Mutating a minibinder against alpha-ribazole phosphatase

The target is alpha-ribazole phosphatase from Flavobacterium macacae.

Target sequence: MEIHLIRHTAVKNMDGICYGQSDVALNDDFLLSFETIKTDDHYDEVISSPLSRCTKLSDFLTFDYQVEPRLKELNFGKWELQEWDAIDRNTLQSWSEDYINGAPPEGESLQAMEQRVVSFLEEIFEKHPNGKVLLVTHAGVIRIIISHINKTPLTEMFSIKVGFGELLKVKWSKNEFNYEN

Starting binder: EEEEEEKKKKKIEILLEILIVKRKFREALQKYRKEGDEENIEKAAEESIKQLKKYAKKLIKLEGGDPESLSFIVKFPIKIGGNKVYYIPYYVK

Modelled complex:
């Protein structure tokens, strides 16, 4: 299966702010950013996170896409819509030392997010094992998908660079070591 | 400066109209998949294609291109009523 992954474009007034699954708005000129994005001419399926920053991009790219809640960003719970610098330093430090198993207050662990993302990824693979799909989603989801396909540890996922509006391409074959640009 | 900002504003307005047309057709397609009204979706597809061509020409003209040199590429074709296929135009600058 060939997977194209696109991160939503830049969000409005969220510099230094945790937003996770909070439904934050895109920049006012987001349509100019959308116009610069180039996708392939054909996909067997286009699937979007339900958050508006993803569905607005999906509406622009195509008229035929499915909404998938498992493609939402990490749930940061009580930290959402706070400045990162305003979150209690001891709590944030403890989380940063074990973010795989630990969760933000009323949020989800990275392990729980991985389980939902991989569950979706397995379902779409069964549906299109030799197909091409476009996923319109978030940086955390893209990092998890790439780490899972490349069989790399989640502790290394943040080395994967994912820009706003960036399209990344990967191939997935369950019976081989996958190494794609 | 002021002329570039006015051109940017006009471009955003045209892009917004394109987005509205795409969203309206998506709603019509979802209704068709639920209800099976072929006549309704055929009319929606024809209107959407007409409007997308109109706005694509306006966008090319705004950017100093020739709207009559517009190329259309099938991006996401749809089959309706057996083998009817509707094309979404893709313009080239």
């Amino acid at each position: 299966m060939e997977i194209h992954l696109i991160r939503h474009t830049a969000v409005k007034n969220m510099d230094g702010i945790c937003y996770g699954q909070s439904d934050v708005a895109l920049n006012d000129d987001f349509l100019l950013s959308f116009e610069t994005i180039k996708t392939d001419d054909h996909y067997d399926e286009v699937i979007s996170s339900p958050l508006s920053r993803c569905t607005k991009l999906s509406d622009f790219l195509t008229f035929d896409y499915q909404v998938e809640p498992r493609l939402k960003e990490l749930n940061f719970g009580k930290w959402e819509l706070q400045e990162w610098d305003a979150i209690d330093r001891n709590t944030l430090q403890s989380w940063s030392e074990d973010y795989i198993n630990g969760a933000p207050p009323e949020g989800e662990s990275l392990q729980a997010m991985e389980q939902r993302v991989v569950s979706f990824l397995e379902e779409i693979f069964e549906k299109h094992p030799n197909g091409k799909v476009l996923l319109v989603t978030h940086a955390g989801v893209i990092r998890i998908i790439i780490s899972h396909i490349n069989k790399t540890p989640l502790t290394e996922m943040f080395s994967i660079k994912v820009g706003f509006g960036e399209l990344l391409k990967v191939k997935w074959s369950k019976n081989e070591f996958n190494y794609e640009n | 400066e002021e002329e570039e900002e006015e051109k940017k504003k006009k471009k955003i307005e045209i892009l917004l109209e394109i987005l509205i047309v795409k969203r309206k057709f998506r709603e019509a397609l979802q209704k068709y998949r639920k209800e099976g009204d072929e006549e309704n979706i055929e009319k929606a597809a024809e209107e959407s294609i007409k409007q997308l061509k109109k706005y694509a020409k306006k966008l090319i003209k705004l950017e100093g291109g020739d709207p009559e040199s517009l190329s259309f590429i099938v991006k996401f074709p749809i089959k309706i009523g057996g083998n009817k296929v509707y094309y979404i135009p893709y313009y080239v600058k």

All structures and binding outcomes here are computed predictions rather than measurements.

Adding K8R/K75L to the starting binder, the first parent, is predicted to weaken binding. On the first helix, R8 keeps lysine's salt bridge to target D29 and its packing on L32. On the first strand, leucine gives up K75's hydrogen bond to target T39 and contact with D41, the likelier cost. Binder K22 also stops packing on target F60.

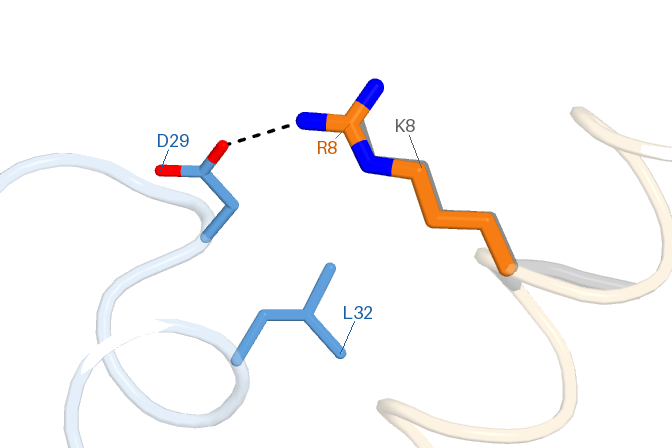
K8R beside target D29 and L32, with the old side chain gray, the new one orange and target residues blue. Dashes in these pictures mark polar contacts in a single prediction; a bond that most other predictions lack is treated as absent in the text.

The first-helix mutant L15M/R33K is probably a much worse binder. M15 retains target L31 and E35 but loses L32, and binder K22 again leaves F60. K33, though still positive, fails to keep the salt bridge to target D64, perhaps because it lacks arginine's reach.

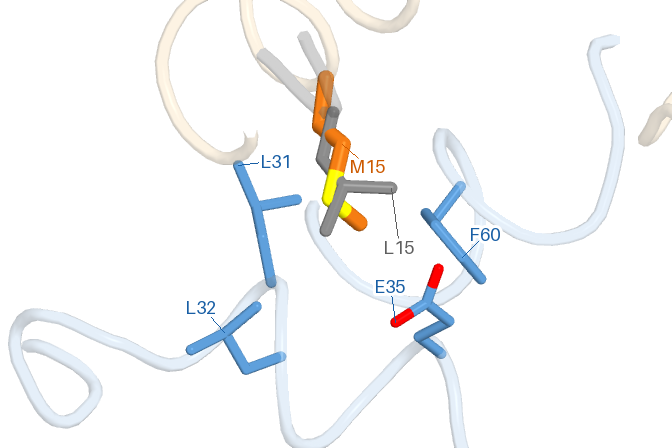
L15M with target L31, L32, E35 and F60.

Following K8R/F76R, the complex shows about the same predicted binding. R8 preserves the old contacts. On the first strand, F76 packs against target Y43, T62 and F63, whereas arginine hydrogen-bonds to T62. The polar contact may offset the lost packing. The parent stays.

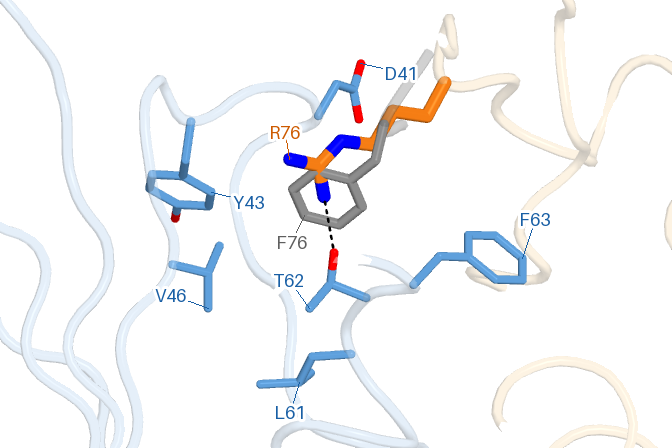
F76R with target Y43, T62, F63 and nearby residues.

K8R/L19M/Q30I likely favors complex formation, and this mutant becomes the parent. In the first helix, flexible M19 keeps leucine's contacts with target D59 and F60 and also reaches L31. R8 behaves as before, and neither residue at position 30 steadily touches the target. The wider packing is a plausible cause, though it is not isolated.

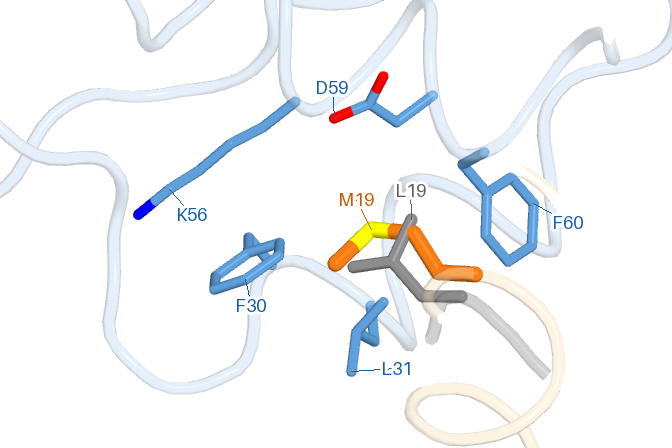
L19M with target L31, D59, F60 and nearby residues.

For the K22Y/R23A/L29M mutant, predicted binding strength shrinks sharply. All of these lie in the first helix. Y22 packs on target F60 and F63 but loses lysine's hydrogen bond to the F60 backbone. A23 cannot bridge to target D59, and M29 leaves D64. The binder shifts, and its R26 abandons the backbone of target Y65 for D59 and the T62 backbone, apparently a poor exchange.

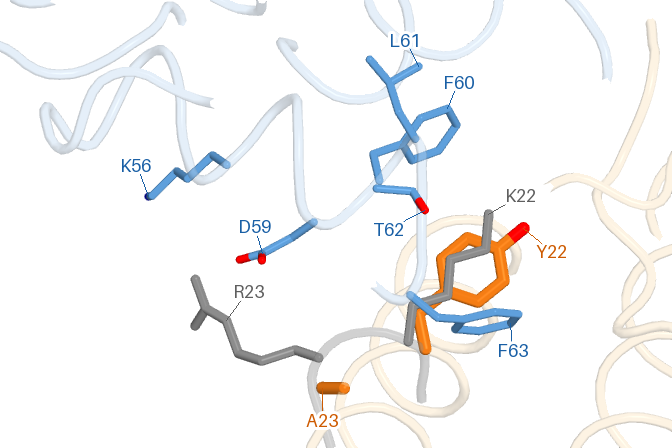
K22Y and R23A with target D59, F60, F63 and nearby residues.

Adding E63L/K75M/I88G should make binding weaker. L63, on the second helix, removes a negative charge near target E35 but makes no steady contact. M75 only grazes the target, as K75 does in this parent. G88, on the second strand, loses isoleucine's packing on target F63, and glycine may also loosen the strand.

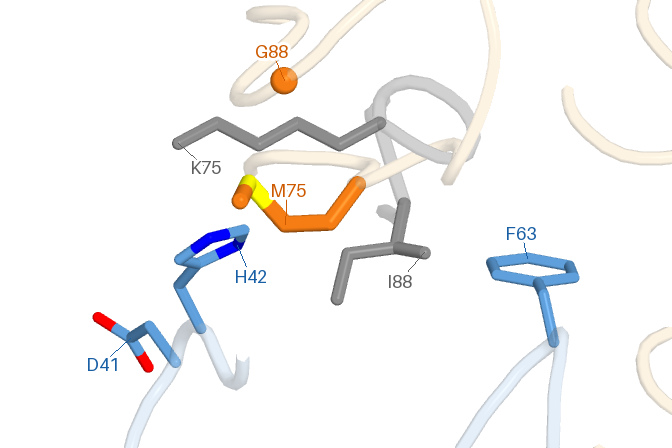
K75M and I88G with target D41, H42 and F63.

F76P/I88E is probably a neutral change, and the parent stays. P76 contacts target H42 instead of F63, and E88 has no steady partner. Both mutations give up packing on F63, so that loss at position 88 seems insufficient to explain the previous mutant.

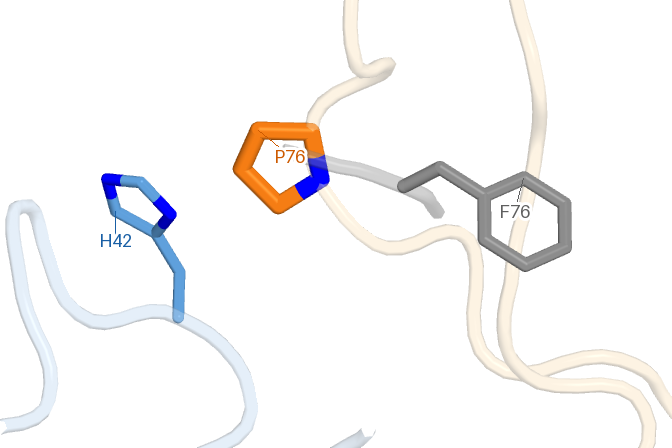
F76P near target H42, with the old binder laid onto the new pose.

Following L29Y/E63Y, the modelled complex shows impaired binding. Y29 adds target F63 to leucine's contact with D64, while Y63 has no steady partner. Binder R26 and Y90 gain backbone hydrogen bonds, but L15 leaves target F60, and K22 and L52 leave F63. The larger ring may displace better packing than it supplies.

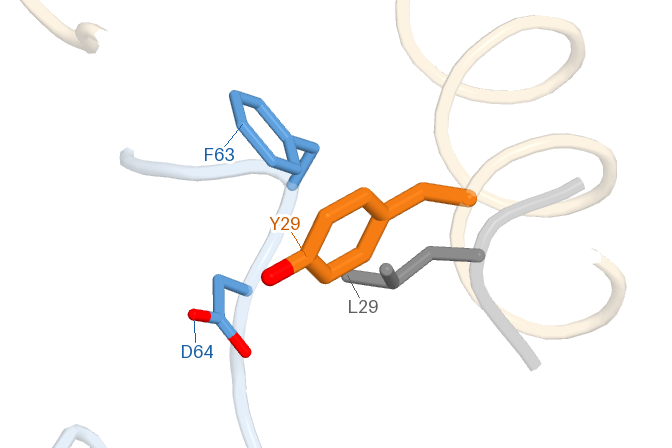
L29Y with target F63 and D64.

L16Y/R23L likely disfavors complex formation. On the first helix, Y16 packs on target L31 just as leucine does. L23 still touches target D59 but has no charge to pair with it, making the lost salt bridge the most visible cost.

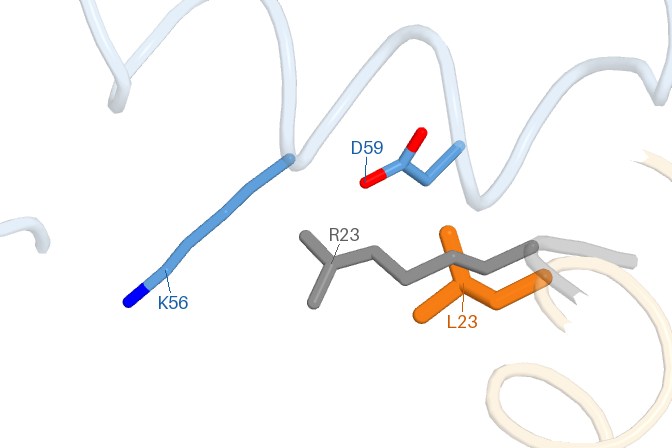
R23L with target K56 and D59.

For R8F/K11L/K22L, expected binding strength falls steeply, and no reliable pose emerges. In the parent, these first-helix residues bond to target D29, E35 and the F60 backbone, respectively. Hydrophobic side chains can make none of those bonds, which may leave the helix without polar anchors.

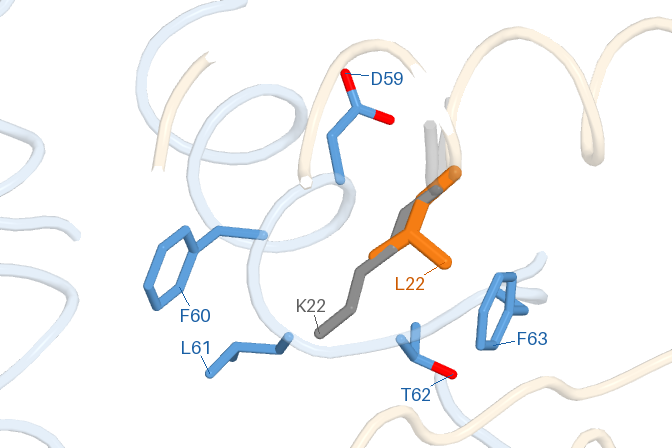
K22L near target F60 and F63, with the mutant laid onto the parent's pose.

Adding R33E/E63I/F76L should make binding much weaker. L76 keeps the packing on target F63, and I63 makes no steady contact. E33 replaces the positive partner of target D64 with a like charge and loses the salt bridge. As with R33K, that loss is a likely contributor.

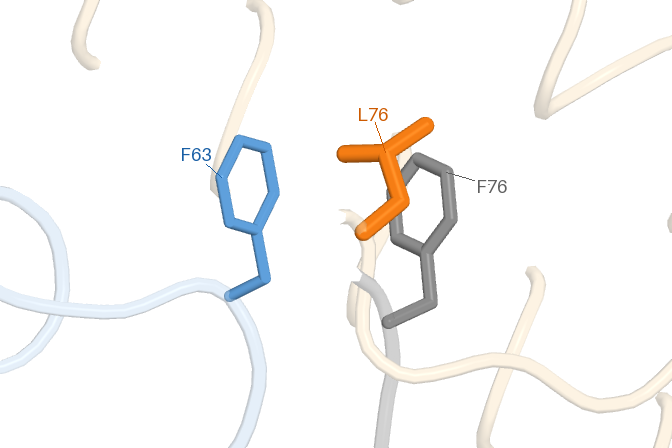
F76L with target F63.

L15Q/R26W/P89F probably gives a far worse binder, and its placement is too uncertain to read contacts. Q15 puts a polar group where leucine packs on target L31, E35 and F60. W26 replaces an arginine that packs on target F63 and Y65 and hydrogen-bonds to the Y65 backbone. Either could be costly. The parent's P89, on the second strand, only brushes target F63.

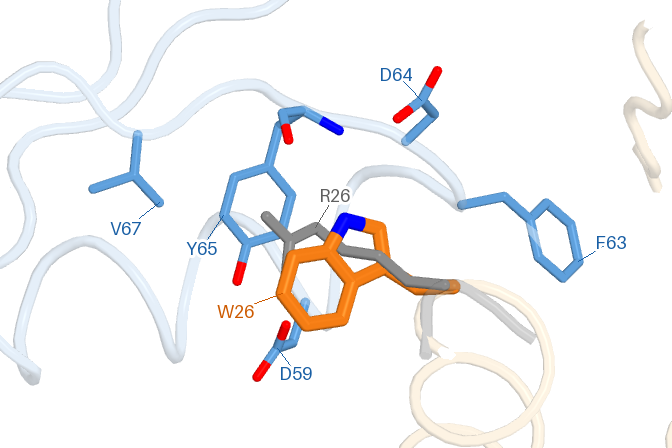
R26W near target F63, D64 and Y65, with the mutant laid onto the parent's pose.

Following K11N/R23K/L29A, predicted binding is greatly impaired, again without a dependable pose. Short, neutral asparagine cannot reproduce K11's salt bridge to target E35. K23 keeps the charge that pairs with target D59 but changes its geometry, and alanine removes most of the side chain resting on D64. These changes may compound.

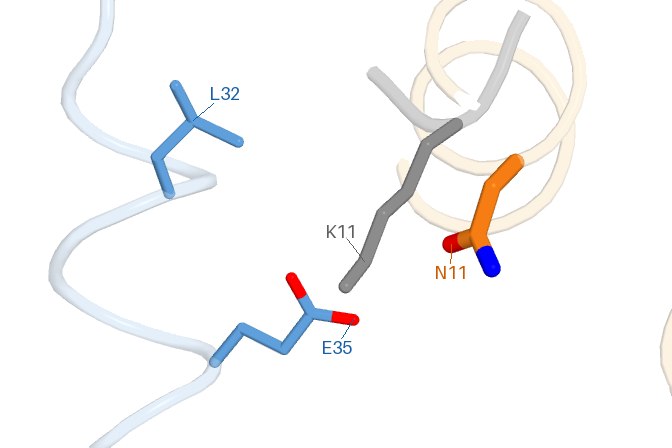
K11N with target L32 and E35.

L16I/S48H likely disfavors complex formation strongly. I16 still packs on target L31, and H48, on the second helix, packs on F63, which serine barely reaches. However, binder L15 loses target F60 and L52 loses F63. The added bulk or the altered branching may disturb the neighboring fit.

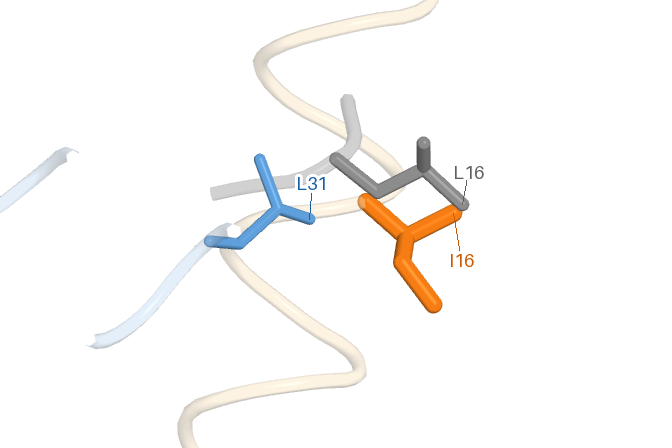
L16I with target L31.

For M19I/L29V, modelled binding strength drops markedly. I19 retains target L31 and F60 but loses D59, and V29 scarcely reaches D64. Binder L15 leaves target F60, although F76 gains T62. Both replacements are shorter and branch near the backbone, which may cost reach and helix stability.

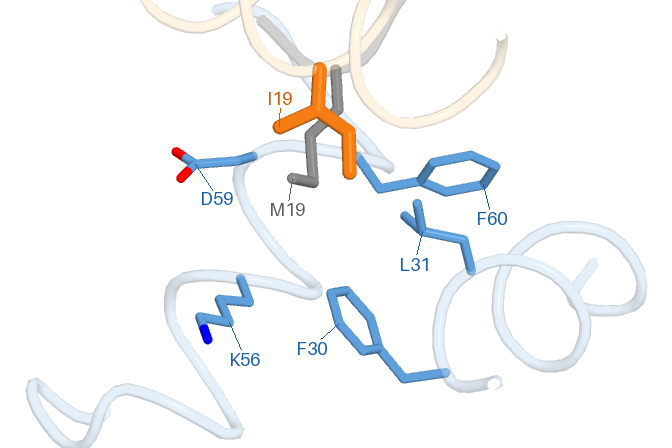
M19I with target L31, D59, F60 and nearby residues.

Adding M19L/R23I/Y32K is expected to weaken binding. L19 contacts the same target residues as methionine, and position 32, on the first helix, stays clear of the target. I23 touches target D59 without the salt bridge, echoing R23L. Binder F76 also loses target F63.

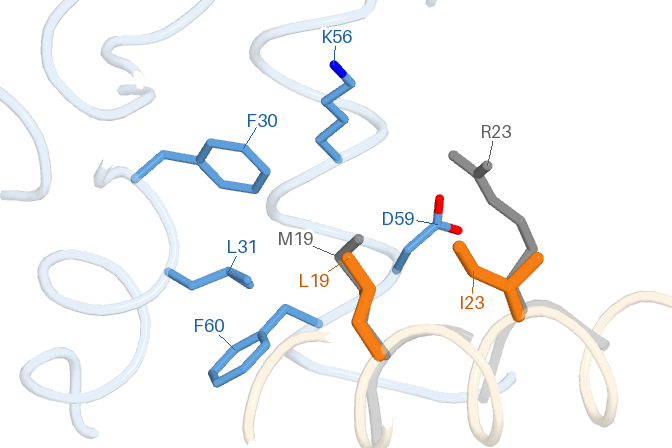
M19L and R23I with target L31, D59, F60 and nearby residues.

F76L/G81S is probably a better binder and becomes the parent. L76 keeps the contact with target F63, while position 81, on the same strand, has no steady contact before or after. Binder K22 gains target T62 and Y87 gains H42, while R26 leaves F63. A small repacking may help, but the contacts do not settle the cause. F76L also appears in the much poorer R33E/E63I/F76L, which points to its companions there.

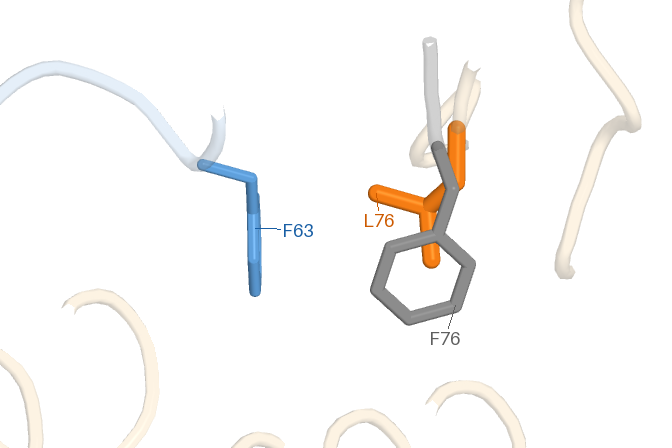
F76L beside target F63.

The best design carries K8R/L19M/Q30I/F76L/G81S. It has a confidently modelled interface and is predicted to bind far better than the start.

Final binder: EEEEEEKRKKKIEILLEIMIVKRKFREALIKYRKEGDEENIEKAAEESIKQLKKYAKKLIKLEGGDPESLSFIVKLPIKISGNKVYYIPYYVK

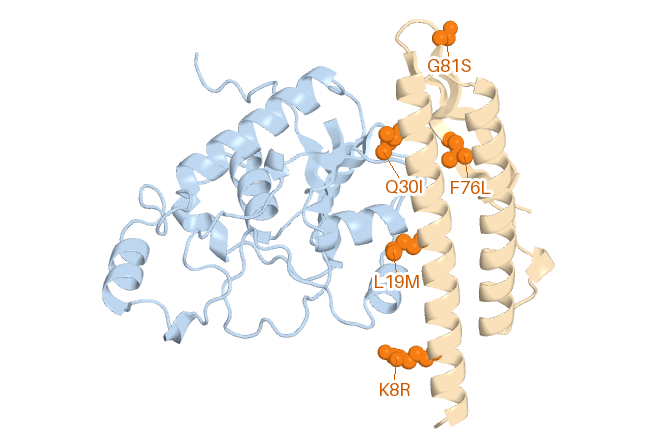
The final complex, with the target pale blue, the binder pale orange and side chains that differ from the start as orange spheres.

The predictions favor a long first helix that combines hydrophobic packing with positive side chains facing the target's acidic residues. Binder R8 pairs with target D29, K11 with E35, R23 with D59 and R33 with D64, while K22 and R26 hydrogen-bond to the backbone at target F60 and Y65. Binder I12, L15, L16 and M19 cover the target's helical patch of L31, L32 and F60, and L29 rests on D64. The target's loop residue F63 is met by binder F25, L52, V74 and L76. Position 8 appears to accept lysine or arginine, and position 76 tolerates varied side chains.

Because every mutant combines changes, lessons about single positions remain inferences. The predictions argue against removing the salt bridges or backbone hydrogen bonds, replacing L15, L16 or L29, or crowding target F63 at the expense of existing packing. Even lysine in place of R23 or R33 appears only in much poorer mutants, and no mutant that removes the charge of binder E63 near target E35 improves on its parent.